The target is the acetoin utilization protein AcuB from Vibrionaceae, or possibly one domain of it. Its site is largely helical and mixes nonpolar side chains with charged and polar ones.

Target sequence: MFTVSDMMTPNPHTLQPHNTLADAKAIMEDVGIRHIPVTDMDEQLIGIVTQRDVLSAQESSLEHITKNNFLSTLDIPLEKCMHRTLMSVDPHASLKEAAVYMQKHKIGCLPVVEKKRLVGIITDADFVSIAINLLEIQEEIEPIADDNDAI

The starting design is a 76-residue minibinder with two helices: SIDRLKLEEVAEILILMISLSKYDVAGTGADYARHPTDDTRRAYEELMEMLRQLQEQLTKREAVIARLRAQEAANQ

Modelled complex:
Amino acid sequence: MFTVSDMMTPNPHTLQPHNTLADAKAIMEDVGIRHIPVTDMDEQLIGIVTQRDVLSAQESSLEHITKNNFLSTLDIPLEKCMHRTLMSVDPHASLKEAAVYMQKHKIGCLPVVEKKRLVGIITDADFVSIAINLLEIQEEIEPIADDNDAI
Amino acid sequence: SIDRLKLEEVAEILILMISLSKYDVAGTGADYARHPTDDTRRAYEELMEMLRQLQEQLTKREAVIARLRAQEAANQ
Repeated sequence: MFTVSDMMTPNPHTLQPHNTLADAKAIMEDVGIRHIPVTDMDEQLIGIVTQRDVLSAQESSLEHITKNNFLSTLDIPLEKCMHRTLMSVDPHASLKEAAVYMQKHKIGCLPVVEKKRLVGIITDADFVSIAINLLEIQEEIEPIADDNDAI
Repeated sequence: SIDRLKLEEVAEILILMISLSKYDVAGTGADYARHPTDDTRRAYEELMEMLRQLQEQLTKREAVIARLRAQEAANQ
């Protein structure tokens, strides 16, 4: 049985609630990620911010230009716009059950929490790397067939 | 055998990931259509390529599983 810890991204990039959507956008662009967990000073998960949140804020800025010339919509603190109603999983949970949960609820990001602390993340961006890692495990089994899948 | 069961678990996980990825492609496609920027184009194109690669991985696994099932049946 494969577990969540077998396939998660450990020690993901995080932000704190006082950081802004601008901070989130910068990390998303620099690292190439679309989901950033928000943690408190004890590394406990309190929220998630997404690329769609940044896009939505940029769309609404055209509607607020006349009233808020001094404040960009991206200057909003994460605590005011992050998603707070999050499901998380334990690193020892079944990877299949986690995948069923993500697919059923149409969630692109599943934080991994152990003893209340954020330890990892599984996102849609990780799926190709997960598939490749699972392929490497298959090659370690050394099947009887010699069809050169390992080249 | 135990090796086939692990490969079947991998295939089940790939099917679930493909299903979620199709939903994500549709969502990012709508985002790009509404707000055509480099960021929304990149998100859409990356997820489309990811979906293609996942489908390829599933096809490879299913071929191996079918060969193992046929060999196990022949050995009984």

Every structure and effect on binding described here is predicted by computation, not measured. Each variant is compared with the incumbent, the best design up to that point, and its swaps carry forward only if it becomes the incumbent.

The first variant has aspartate in place of Glu9 and alanine in place of Asp31, both on the binder's first helix. Glu9 rests against target Phe2 and hydrogen-bonds to its backbone, while Asp31 forms a salt bridge with target Arg52. The prediction is a far worse binder. No reliable pose emerges. Shorter reach at position 9, loss of the bridge, or both could be responsible.

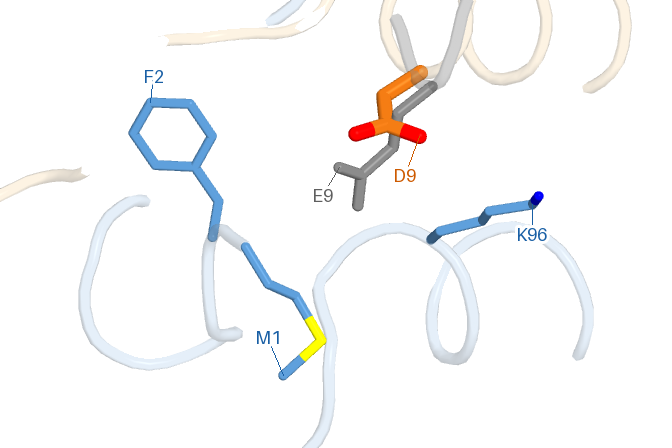
Aspartate (orange) in place of Glu9 (gray), with target Met1, Phe2 and Lys96 in blue. Dashes in these pictures mark polar contacts in a single prediction; some don't hold up in repeat predictions, and the text doesn't count them.

Methionine in place of Leu14 changes a first-helix residue that touches target Ala131. In this binder, the swap sharply reduces predicted binding. The complex cannot be modelled with confidence, perhaps because a longer, more flexible chain fits poorly where branched leucine sits.

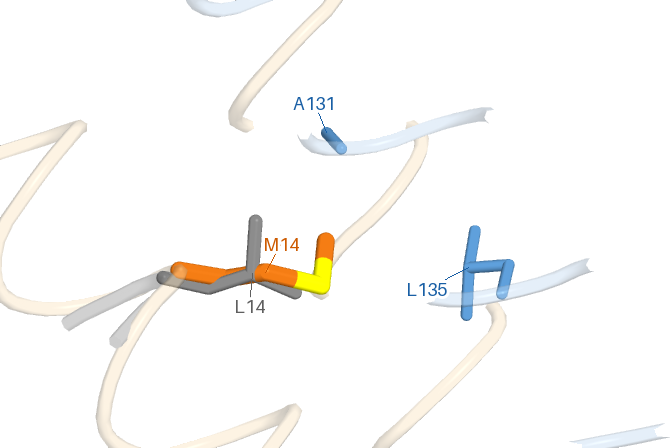
Methionine in place of Leu14, with target Ala131 and Leu135.

The next variant has glutamine in place of Glu12, which forms a salt bridge with target Lys96, and tryptophan in place of Ile13, which lies against target Leu95 and Lys96. Computed binding deteriorates greatly versus the incumbent. No dependable pose results. Crowding by the large ring and loss of the charge pair are both plausible causes.

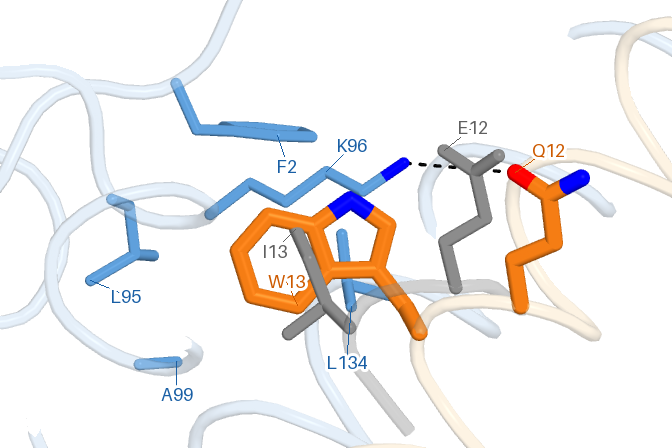
Tryptophan in place of Ile13 and glutamine in place of Glu12, with target Phe2, Leu95, Lys96 and Ala99.

Asparagine in place of Leu20 comes with alanine in place of the binder's Arg34. On the first helix, Leu20 contacts target Met102, Gln103, Lys106, Ile107 and Phe127, while Arg34 only grazes target Glu59. As a result of these swaps, predicted affinity is neither appreciably gained nor lost. Asn20 keeps the Gln103 contact and hydrogen-bonds to the Ile107 backbone. The pose shifts, bringing binder Ile13 against target Phe127 and binder Met17 against target Ala99, which may offset the lost packing.

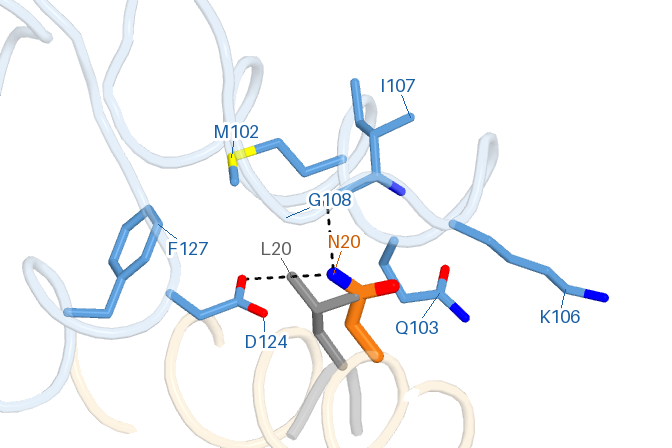
Asparagine in place of Leu20, with target Met102, Gln103, Lys106, Ile107 and Phe127.

Tryptophan in place of Leu16 alters a first-helix contact with target Ala99, Val100 and Gln103. Where this swap is made, modelled affinity falls steeply. The binder has no convincing placement, which suggests that the target helix leaves too little room for an indole ring.

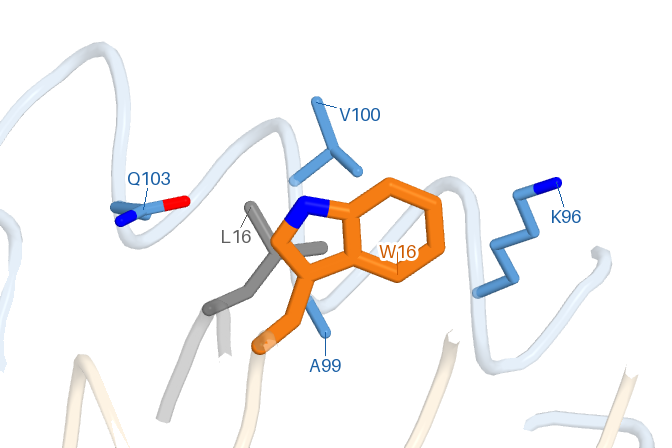
Tryptophan in place of Leu16, with target Lys96, Ala99, Val100 and Gln103.

Arginine in place of Glu9 reverses the charge of the residue that hydrogen-bonds to the backbone of target Phe2. The result is a much worse predicted binder, with no reliable pose. Arginine cannot accept a hydrogen bond as a carboxylate does, and nearby target Lys96 may repel it.

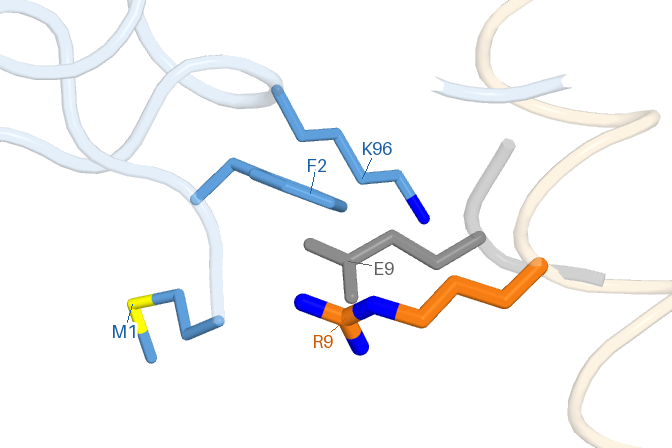
Arginine in place of Glu9, with target Met1, Phe2 and Lys96.

Near the start of the first helix, methionine goes in place of Asp3, which scarcely reaches target Ile141. In this binder, the swap boosts predicted binding, and the variant becomes the incumbent. Met3 lies against target Gln138. The pose shifts so that binder Ile13 and Met17 meet target Ala99, and target Phe127 gains contact with Ile13 while losing binder Leu20. The benefit may come from the longer nonpolar chain, the reseated helix, or both.

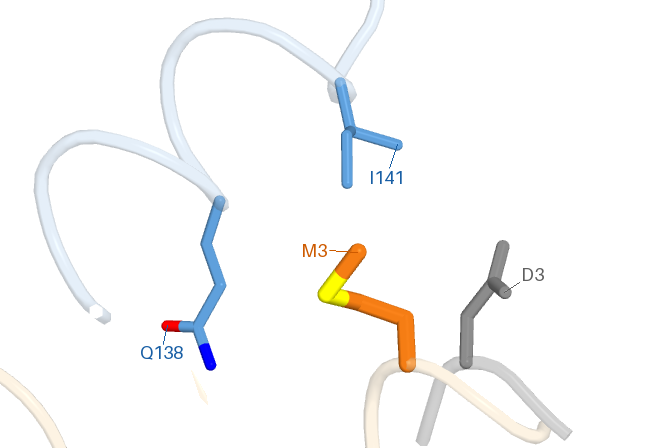
Methionine in place of Asp3, with target Gln138 and Ile141.

On the second helix, arginine in place of Thr40 accompanies valine in place of Arg61. In the incumbent, Thr40 has no lasting target contact, while Arg61 touches target Ala131 and Leu135 and hydrogen-bonds to the Ala131 backbone. Computed binding improves greatly, and both swaps join Met3 in the new incumbent.

Arg40 lies along target Leu55, hydrogen-bonds to Ser56 and forms a salt bridge with Glu59, although it also approaches the like charge of Arg52. Val61 keeps the Leu135 contact. Elsewhere, binder Met3 and Leu7 reach target Leu134, and binder Asp39 loses both a bridge to target Lys25 and a close approach to the negative Glu29. New polar contacts and closer nonpolar packing could each contribute, so neither swap takes sole credit.

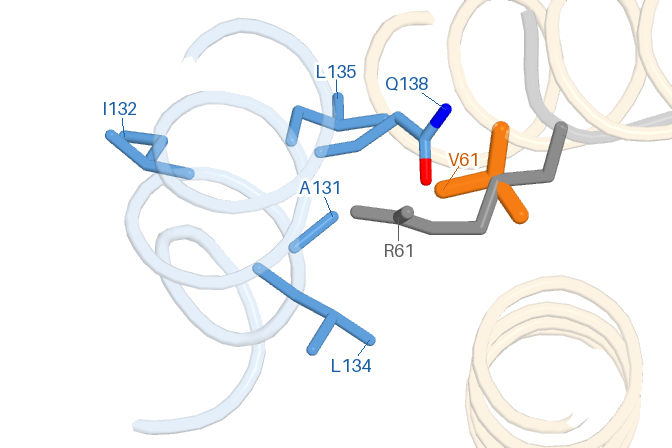
Valine in place of Arg61, with target Ala131, Leu134, Leu135 and Gln138.

Leucine in place of Val61 enlarges a side chain that touches target Leu135. With this swap, expected affinity is essentially neither gained nor lost. Leucine meets the same residue, so its extra carbon appears to add little.

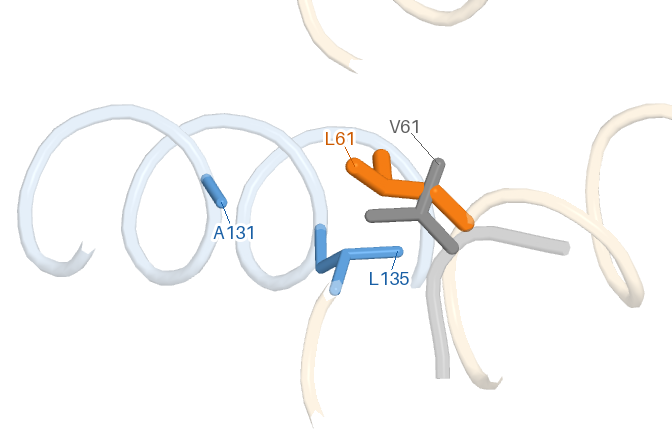
Leucine in place of Val61, with target Ala131 and Leu135.

Alanine in place of Ile13 is paired with valine in place of Arg40. Ile13 contacts target Leu95, Lys96, Phe127 and Ile130, and Arg40 engages target Leu55, Ser56 and Glu59. Where these swaps are made, predicted affinity is roughly preserved. Ala13 still touches Leu95 and Phe127, Val40 keeps only Leu55, and binder Asp39 regains its bridge to target Lys25. Arginine's polar contacts therefore seem dispensable, at least in this combination.

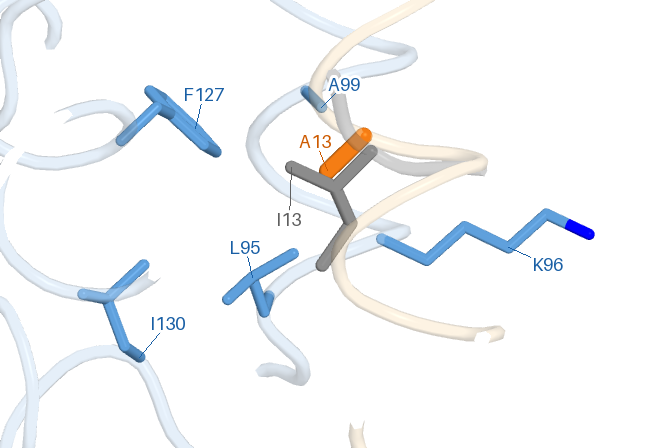
Alanine in place of Ile13, with target Leu95, Lys96, Phe127 and Ile130.

Isoleucine in place of Met17 changes a first-helix residue resting on target Ala99 and Phe127. The prediction is no real change in binding. Isoleucine keeps both contacts and adds target Asp124, suggesting that a branched nonpolar chain fills this space about as well.

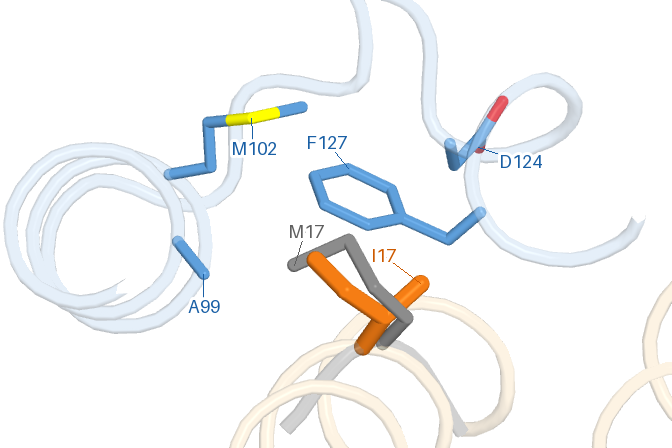
Isoleucine in place of Met17, with target Ala99, Met102, Asp124 and Phe127.

Another variant has arginine in place of Ile13 and threonine in place of Arg40. Ile13 sits among target Leu95, Lys96, Phe127 and Ile130, and Arg40 bridges to target Glu59. In this binder, the pair strongly reduces modelled binding. No trustworthy pose is found. Because earlier designs dock with Thr40, the likelier cause is a long, positive side chain forced into a nonpolar patch beside Lys96, though that swap is not tested alone.

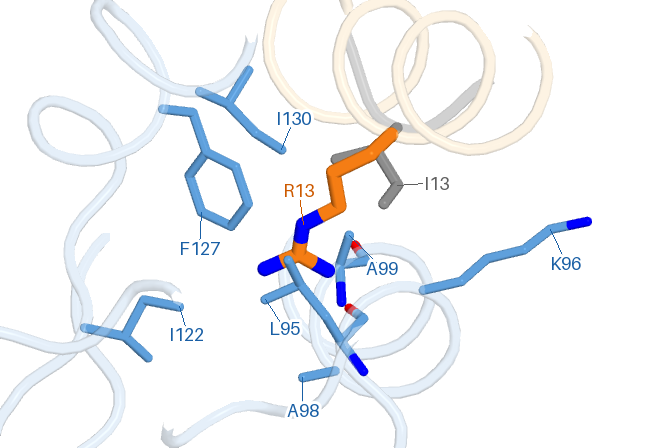
Arginine in place of Ile13, overlaid on the earlier design's pose, with target Leu95, Lys96, Phe127 and Ile130.

Aspartate in place of Leu16 comes with valine in place of Leu68. Leu16 touches target Ala99, Val100 and Gln103, and Leu68, late in the second helix, touches target Gln138. Predicted binding holds about steady versus the incumbent. Asp16 retains Val100 and Gln103 and forms a salt bridge with target Lys96, while Val68 makes no persistent contact. The bridge may compensate for packing lost here and at binder Met3, Val10 and Val64.

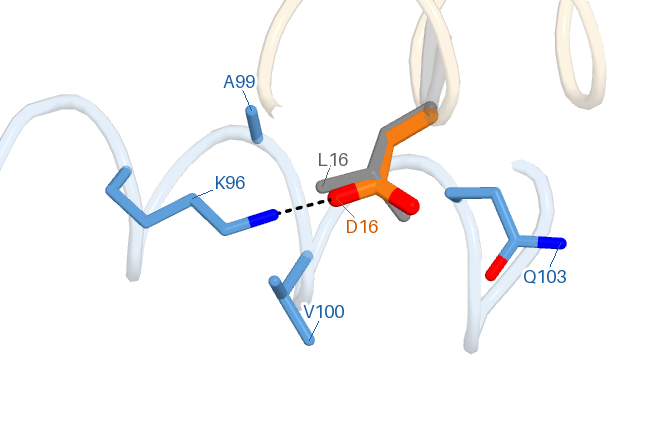
Aspartate in place of Leu16, with target Lys96, Ala99, Val100 and Gln103.

Glutamate in place of Arg40 reverses the charge facing target Leu55, Ser56 and Glu59. As a result, much of the computed affinity is lost. The pose becomes uncertain. Since threonine and valine are accommodated here in other designs, repulsion from Glu59 is a likelier explanation than the missing bridge alone.

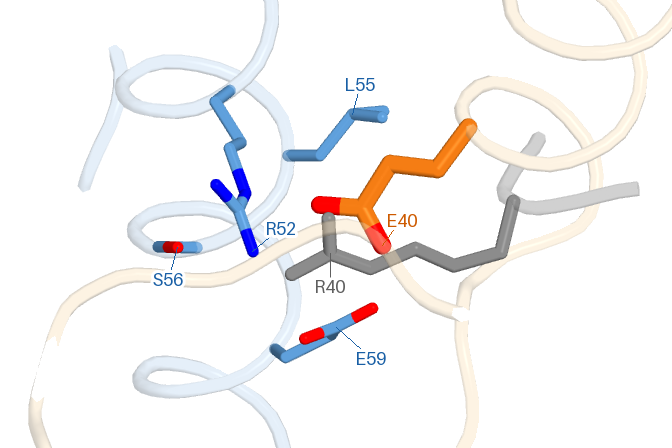
Glutamate in place of Arg40, overlaid on the earlier design's pose, with target Arg52, Leu55, Ser56 and Glu59.

Valine in place of Met17 shortens the side chain on target Ala99 and Phe127. Where this swap is made, expected affinity is largely preserved. Valine keeps Phe127 and trades Ala99 for target Asp124, while binder Leu16 loses target Gln103. Nonpolar contact with Phe127, shared by methionine, isoleucine and valine, may be enough at this position.

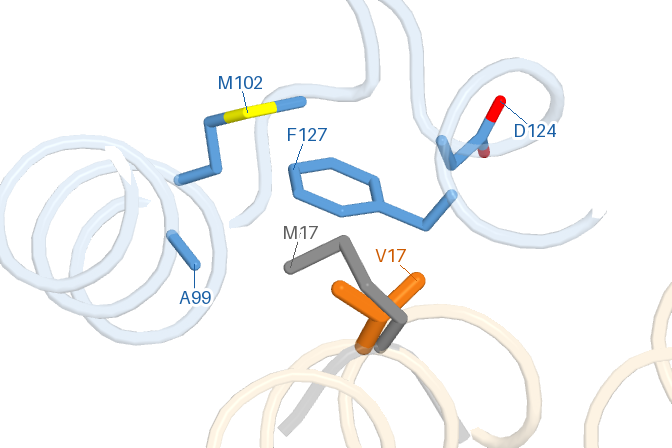
Valine in place of Met17, with target Ala99, Met102, Asp124 and Phe127.

Leucine in place of Lys6 removes a charge from a first-helix residue lying against target Phe2 and Leu134. The prediction is a binder of about equal strength. Leucine touches the same pair, which suggests that lysine contributes through its hydrocarbon stem more than its charge.

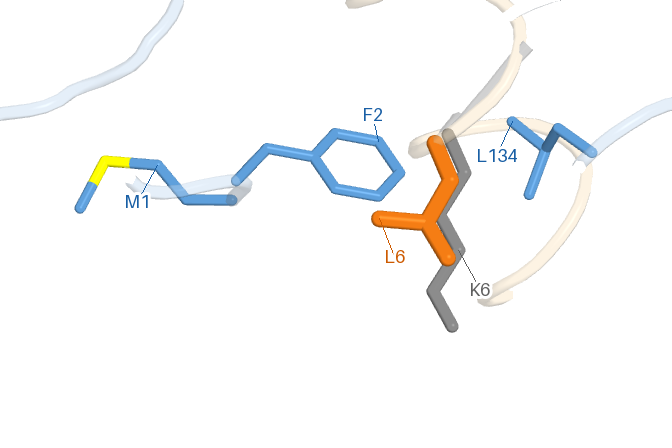
Leucine in place of Lys6, with target Met1, Phe2 and Leu134.

Valine in place of Met17 recurs with threonine in place of Asp31. Met17 contacts target Ala99 and Phe127, and Asp31 pairs with target Arg52. In this binder, the two swaps severely reduce predicted binding. No credible complex forms in the model. Because Val17 alone changes little, the result points to Thr31, at least alongside valine, probably through loss of the salt bridge.

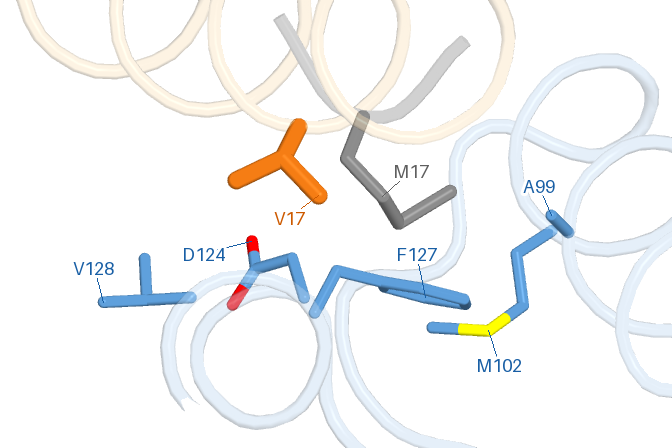
Valine in place of Met17, with target Ala99, Met102, Asp124, Phe127 and Val128.

The best design overall has methionine in place of Asp3, arginine in place of Thr40 and valine in place of Arg61. It is predicted to bind far better than the start, and its interface is modelled with confidence.

Its sequence is: SIMRLKLEEVAEILILMISLSKYDVAGTGADYARHPTDDRRRAYEELMEMLRQLQEQLTKVEAVIARLRAQEAANQ

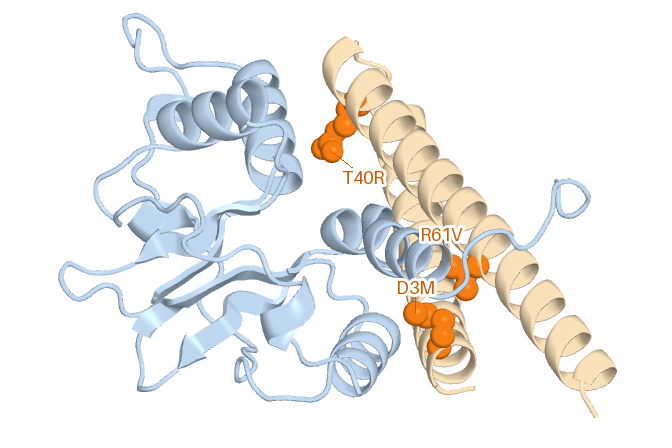
The whole final complex, with the target in pale blue, the binder in pale orange and side chains that differ from the start as orange spheres.

The predictions favor a binder that lays moderately sized nonpolar side chains along the target helices spanning Leu95 to Gln103 and Asp124 to Gln138. Binder positions 10, 13, 14, 16, 17 and 20 supply much of this packing, supported by Met50 and Leu54. Methionine is preferred to aspartate at position 3, and valine or leucine at 61 suits target Leu135. Position 17 accepts methionine, isoleucine or valine, and position 6 lysine or leucine. In paired swaps, alanine is tolerated at 13, as are small polar residues at 16 and 20 that find a polar partner.

Around this core, the predictions favor binder Glu9 beside target Phe2, Asp31 opposite target Arg52, and arginine or a small neutral residue at 40 near target Glu59. The best design also retains the bridge from Glu12 to target Lys96. The predictions disfavor charge reversal at 9 or 40, methionine at 14 and tryptophan at 16. On the less direct evidence of paired swaps, they also argue against removing the acid at 31 or placing tryptophan or arginine at 13.